The target is a CMP/dCMP-type deaminase domain-containing protein from a Pseudomonadota bacterium.

Target sequence: MMNRDTKYLNQAFELAKSVEPVRGARVAAILVHKKYVVGYGYGHMKSHPFQSKYKKNPEAVFFHAETHAIKNALRSIDVEDLRNCTLYVARARMGDGKSKYRRWRTGLAKPCPGCAKCIEDFDVNRVVYTENE

Starting binder: KIIYIIKLIITIKKIKETIKRYYKTKRRLKRAKSTLEQIKASVEIYRAKRRLKKLIKIARELLRILIKQ

Co-folded model of the target and the binder:
């Protein structure tokens, strides 16, 4: 039996595996309100004014998974409801081993300082992210 | 008076459309084979539920106004 955090983090991981990498990283996020997925996001090379607001360093020139997921969710929920949501962030990477032993592995998906400020500003209840495998 | 009747009719039409969208999206979720499509459908189901709640509140208020007249 899998708890809810493991379930949703696995969903974010599967999403991360399905997206094109940005600067070598495949990162995806989902936002969950109670038992409903209310938003999703993934890293991609599209500049967006919302992401630019949370650019704390030059590396934040693309749309990050966390900020994308929050923006996507606001099409569905009121901003006040974010304090009842959990953001799940996953990084997927293919191992460096030989081809027959290569498999998808989790990577560290701790939000960067810019995304962390976005999460704090919107009062998101909590964040769950993958660690390096 | 008549304006509120027209608004109520429009609101009921929107409710019917939202219910239809909700069930269509539930069928899409059931058939979804990829994680992305599952997530998209789940988000759309949630959006339909919230829209329905809002439309029902509007319809109730319109009925309350019409009954007072």

All the structures and binding effects here come from computation, not from measurement.

## Round 1: Positions 43, 46 and 50

Suppose we put V43A, Y46F and R50M into the binder's second helix. Would that be an upgrade? No, a predicted downgrade, so we keep the starting design.

Originally, Val43 rests on the target's Val37–Gly39 strand, Tyr46 hydrogen-bonds to target His33, and Arg50 forms salt bridges with target Asp78 and Asp81. The substitutions remove bulk, a hydroxyl and a charge. The variant cannot be placed reliably, and we cannot single out a cause.

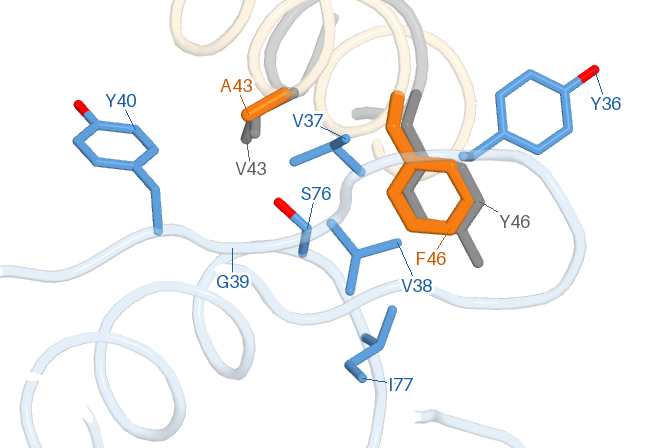
Y46F and V43A near target Tyr36–Tyr40, Ser76 and Ile77, with old side chains gray, new ones orange and target residues blue. Throughout, dashed lines are the polar contacts of just the one model drawn; the description keeps to bonds found in a majority of the models.

## Round 2: Position 35

Could T35N weaken the interaction? Yes, it is predicted to, and we drop it.

Thr35, in the binder's second helix, lies against Glu14 and Leu15 of a target helix. Asparagine keeps only Glu14, perhaps because its polar amide suits a leucine neighbor less well than threonine's methyl group does.

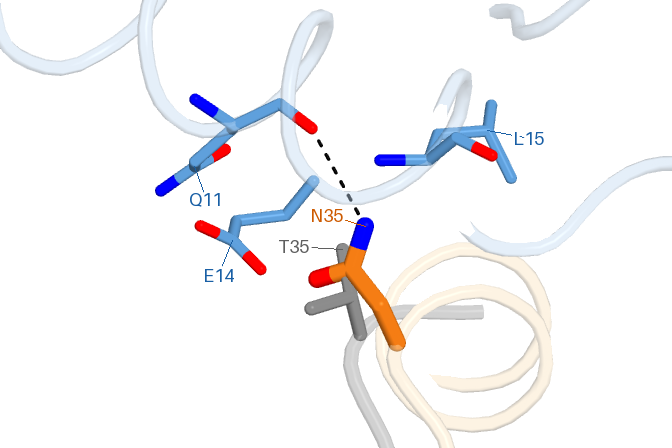
T35N beside target Gln11, Glu14 and Leu15.

## Round 3: Position 50

What is your verdict on R50H: tighter, looser or the same? About the same in the prediction, so arginine stays.

Binder Arg50 reaches the target's Ser76 backbone, Ile77 and both aspartates, whereas histidine only grazes Ser76. The salt bridges seem dispensable, possibly because water competes well for exposed charges.

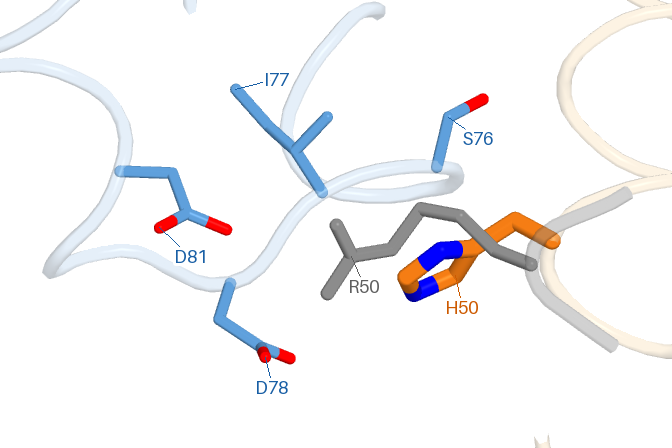
R50H near target Ser76, Ile77, Asp78 and Asp81.

## Round 4: Position 47

What is the binding outcome of R47V? A predicted reduction, and it is discarded.

Arg47, in the binder's second helix, hydrogen-bonds to target Ser76 but sits near the like charge of target Arg75. Valine removes that repulsion, yet no dependable binding arrangement emerges. A short, branched side chain may lack the reach needed here, and valine also favors helices less.

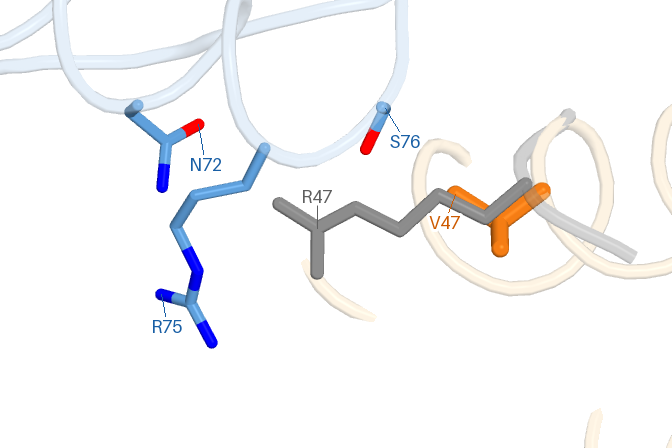
R47V near target Asn72, Arg75 and Ser76.

## Round 5: Position 36

What happens to affinity when L36M is introduced? Computed affinity holds steady, and we keep leucine.

Leu36, in the binder's second helix, touches target Leu15 and Tyr40. Methionine keeps Leu15 and trades Tyr40 for Tyr42, apparently an even exchange of nonpolar surfaces.

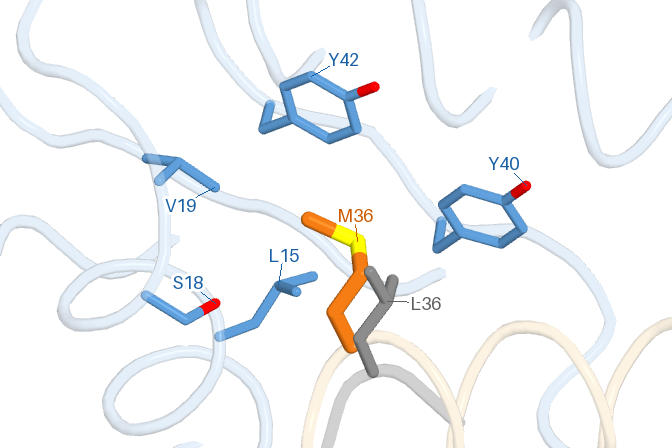
L36M among target Leu15, Tyr40 and Tyr42.

## Round 6: Positions 17 and 46

Suppose we swap in E17K and Y46V. Is that an upgrade? Yes, a predicted upgrade, and this becomes the working design.

Position 17, in the binder's first helix, makes no lasting target contact with either charge. At 46, valine gives up the target's His33 and Ile77 but keeps Tyr36, Val38 and Ser76. Meanwhile, binder Ser42 gains a hydrogen bond to the backbone of target Val37. The smaller side chain may let the helix settle against that strand, though we cannot separate its effect from the charge reversal.

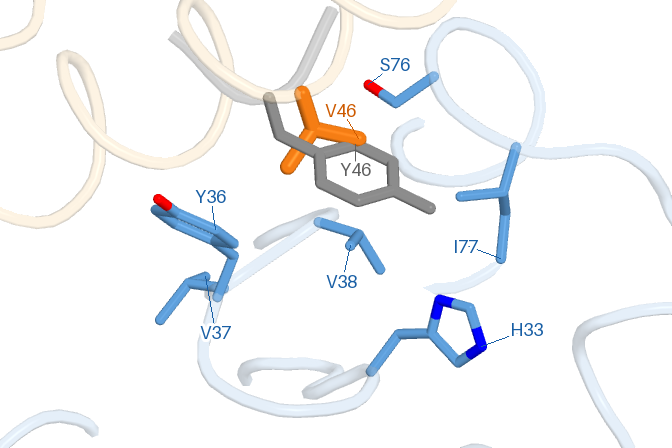
Y46V beside target His33, Tyr36, Val38, Ser76 and Ile77.

## Round 7: Positions 46 and 50

Could V46Y with R50N weaken the interaction? Yes, the prediction is weaker, so the working design stands.

Tyrosine regains target Ile77, while asparagine bonds to the target's Ser76 backbone but loses the Asp78 salt bridge. Binder Ser42 and Val43 both lose their hydrogen bonds to target Val37. Since round 3 tolerated losing the salt bridges, the returning ring is the likelier cause.

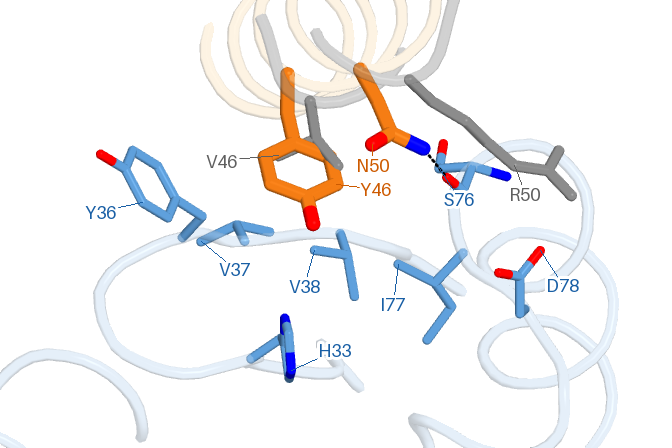
V46Y and R50N near target Tyr36, Val38, Ser76, Ile77 and Asp78.

## Round 8: Positions 35 and 46

Tighter, looser or the same with T35S and V46W? Looser, as modelled, and neither is kept.

Serine leaves target Gln11 and bonds to the target's Leu15 backbone. Tryptophan exchanges target Ser76 for Ile77. Again the hydrogen bonds to target Val37 vanish, suggesting that a ring at 46 disturbs the fit along the strand, although serine may share the blame.

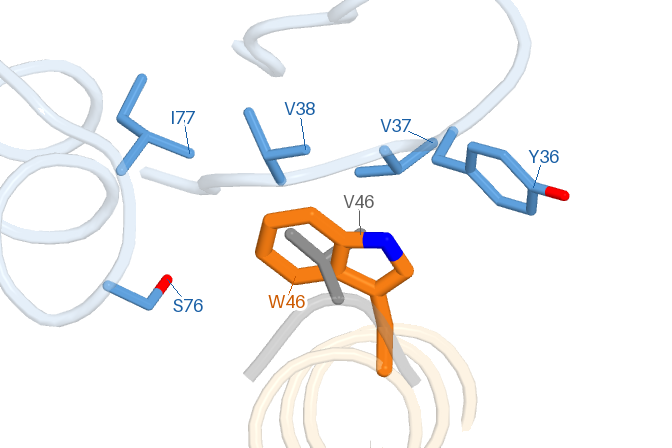
V46W near target Tyr36, Val37, Val38, Ser76 and Ile77.

## Round 9: Positions 47 and 50

What comes of R47K together with R50Y? No meaningful shift in predicted binding, so both arginines remain.

Lysine still touches target Ser76, without the hydrogen bond. Tyrosine loses the salt bridge but lies along the target's Ser76–Asp78 stretch and hydrogen-bonds to its Asp81. Lysine may preserve the length that valine lacked at 47, while ring packing may compensate for lost charge at 50.

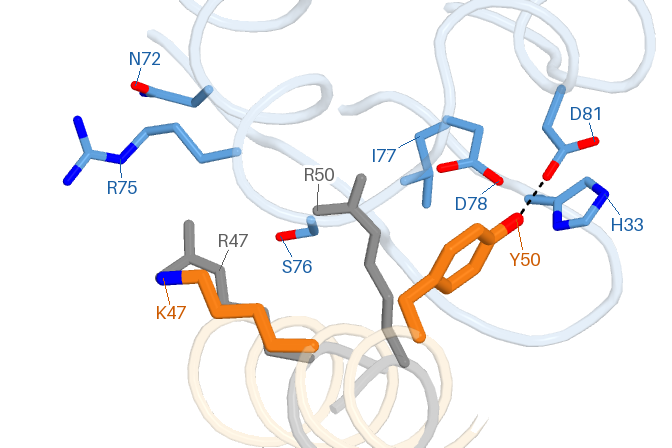
R50Y and R47K near target Arg75–Asp78 and Asp81.

## Round 10: Position 38

What does Q38M do to affinity? The predicted affinity holds steady, and we leave it out.

From this spot on the binder's second helix, glutamine and methionine alike only brush target Gln11. Extra hydrophobicity probably has too little surface to work on.

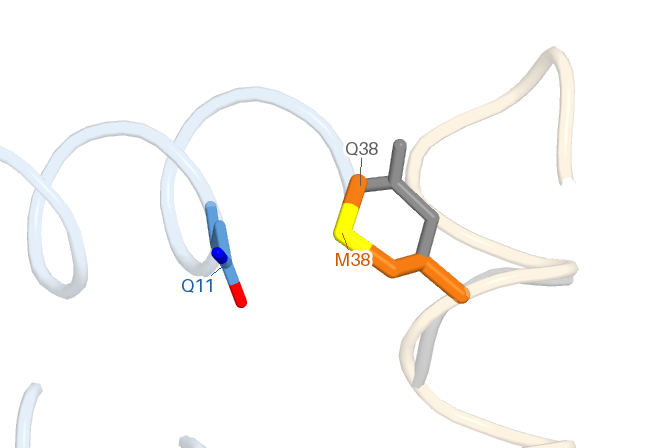
Q38M beside target Gln11.

## Round 11: Positions 35, 40 and 50

Suppose we try T35K, K40M and R50H together. An upgrade? No, a computed downgrade, and the working design is unchanged.

Lys35 keeps the target's Gln11 and Glu14, and Met40 keeps its Tyr40. His50 stays on target Ser76 and Ile77 without the salt bridge. The local packing explains little, but the binder again loses its hydrogen bonds to target Val37, which may be what matters.

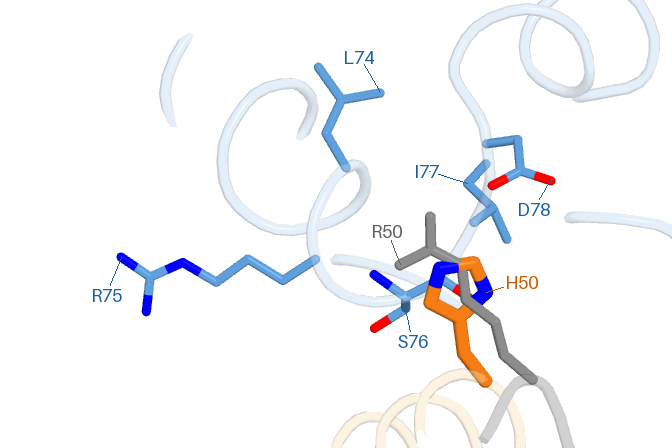
R50H near target Leu74–Asp78.

## Round 12: Positions 40, 42 and 43

Could K40E, S42A and V43I weaken the interaction? Yes, the predicted loss is large, and all are rejected.

These positions lie mid-helix, where the binder meets the target's Val37–Tyr40 strand. Glutamate reverses the charge beside target Tyr40, alanine removes the hydroxyl that bonds to target Val37, and isoleucine adds bulk against the strand. Any could be responsible, and with no trustworthy placement we have no new contacts to inspect.

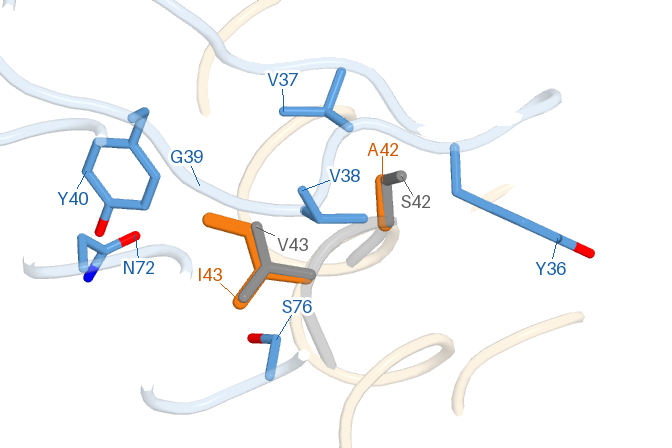
V43I and S42A, laid onto the earlier design's pose, beside target Tyr36–Tyr40.

## Round 13: Position 29

Your verdict on L29Y: tighter, looser or the same? Tighter by prediction, and it joins the working design.

Leu29, in the binder's first helix, has no persistent target contact. Tyrosine just reaches target Lys35 and Tyr36, and binder Arg50 picks up a hydrogen bond to the target's Leu74 backbone. The ring may extend the interface's edge, though such light contact only partly explains the gain.

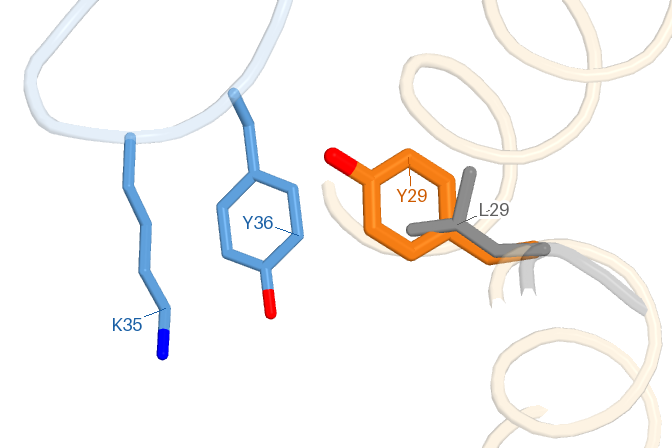
L29Y near target Lys35 and Tyr36.

## Round 14: Positions 40, 43 and 50

What is the outcome of K40M, V43W and R50Q? A large reduction in predicted binding, so none is retained.

Met40 still touches target Tyr40, and Gln50 replaces the salt bridge to target Asp78 with a hydrogen bond. Trp43 spreads out to target Asn72, Arg75 and Ser76, adding hydrogen bonds, while binder Arg47 loses its bond to Ser76. More contacts need not mean a better fit: tryptophan may crowd a space sized for valine, though it is not tested alone.

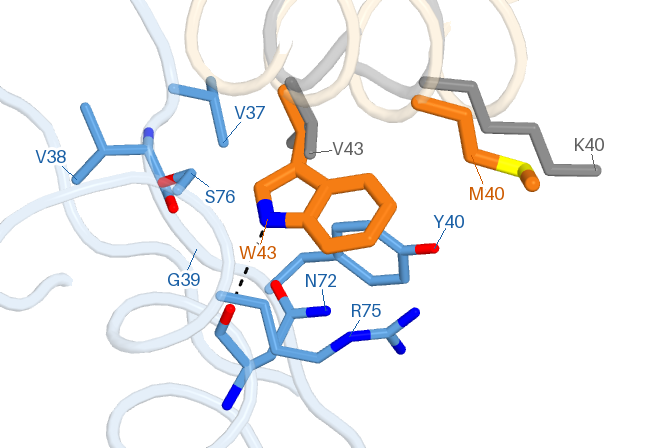
V43W and K40M near target Val37–Tyr40, Asn72, Arg75 and Ser76.

## Round 15: Positions 38 and 39

What happens to affinity with Q38T and I39F? It is expected to fall, and we set both aside.

Threonine loses the faint touch on target Gln11. Ile39 sits on target Val37 and Tyr40, and phenylalanine adds the target's Gln11, Leu15 and Ile30. However, binder Val43 loses its hold on target Val37. The ring may displace the helix, or threonine may destabilize it.

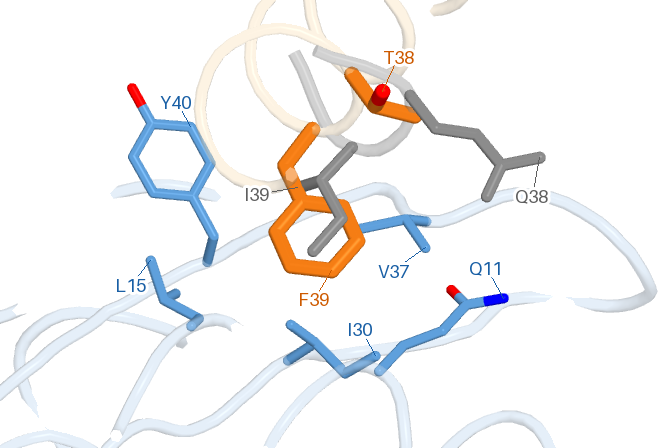
I39F and Q38T near target Gln11, Leu15, Ile30, Val37 and Tyr40.

## Round 16: Position 36

Suppose we substitute L36R. Would that be an upgrade? No, the prediction is more of a wash, so leucine stays.

By now binder Leu36 only skims target Leu15. Arginine packs against it and hydrogen-bonds to target Ser18, gains perhaps offset by the cost of shedding water. As with methionine, the position appears tolerant.

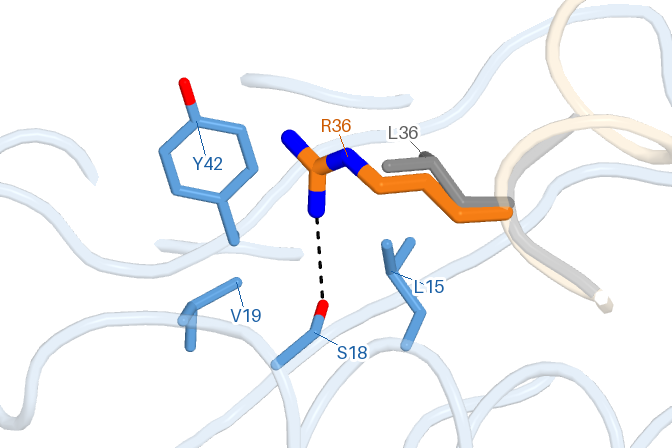
L36R beside target Leu15 and Ser18.

## Round 17: Positions 45, 46 and 50

Could I45F, V46M and R50H weaken the interaction? Unlikely; they are predicted to strengthen it, and all are adopted.

Phe45, in the binder's second helix, takes over isoleucine's contact with target Tyr36. Met46 keeps the target's Tyr36 and Val38 but leaves its Ser76. His50 trades the salt bridge and backbone bond for packing along target Arg75–Asp78. Binder Val43 and Arg47 each lose a hydrogen bond, while Ser42 keeps its own. Better packing around target Tyr36 is a plausible explanation, but the credit belongs to the set.

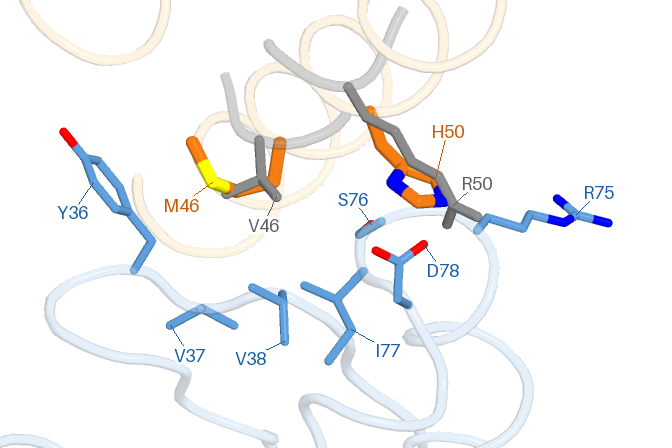
R50H and V46M near target Tyr36–Val38 and Arg75–Asp78.

## What the target asks of a binder

The best design overall carries E17K, L29Y, I45F, Y46M and R50H relative to the start. It is predicted to bind far better, with a confidently modelled interface.

Final binder: KIIYIIKLIITIKKIKKTIKRYYKTKRRYKRAKSTLEQIKASVEFMRAKHRLKKLIKIARELLRILIKQ

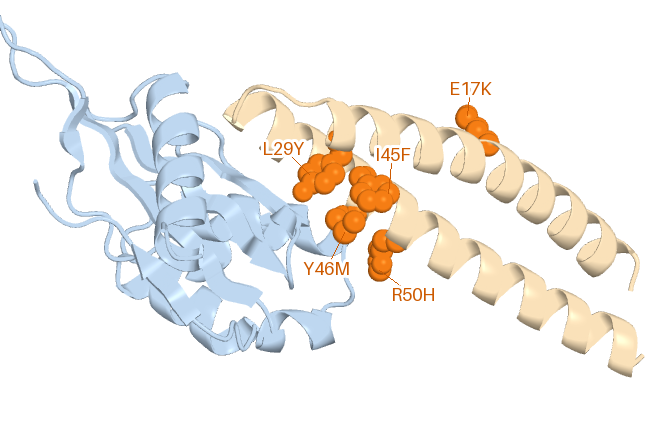
The whole final complex, with the target pale blue, the binder pale orange and side chains that differ from the start as orange spheres.

The predictions favor a helix seated against the target's Tyr36–Tyr40 strand. At its center are binder Ile39, Val43 and Ser42, whose hydroxyl bonds to the target's Val37 backbone, with Lys40 resting on target Tyr40. Around target Tyr36, the favored combination is aromatic side chains at 29 and 45 and a nonaromatic, hydrophobic one at 46.

At the ends of the interface, the predictions favor threonine at 35, against target Gln11 and Glu14, and a long, basic side chain at 47. Position 50 accepts arginine, histidine or tyrosine, and in the final model binder Lys53 supplies the salt bridge to target Asp78. Positions 36 and 38 offer little predicted gain.

The predictions argue against asparagine at 35 and valine at 47. More tentatively, since these substitutions came in combinations, they discourage rings at 39 and 46, resizing Val43, and replacing Lys40 or Ser42.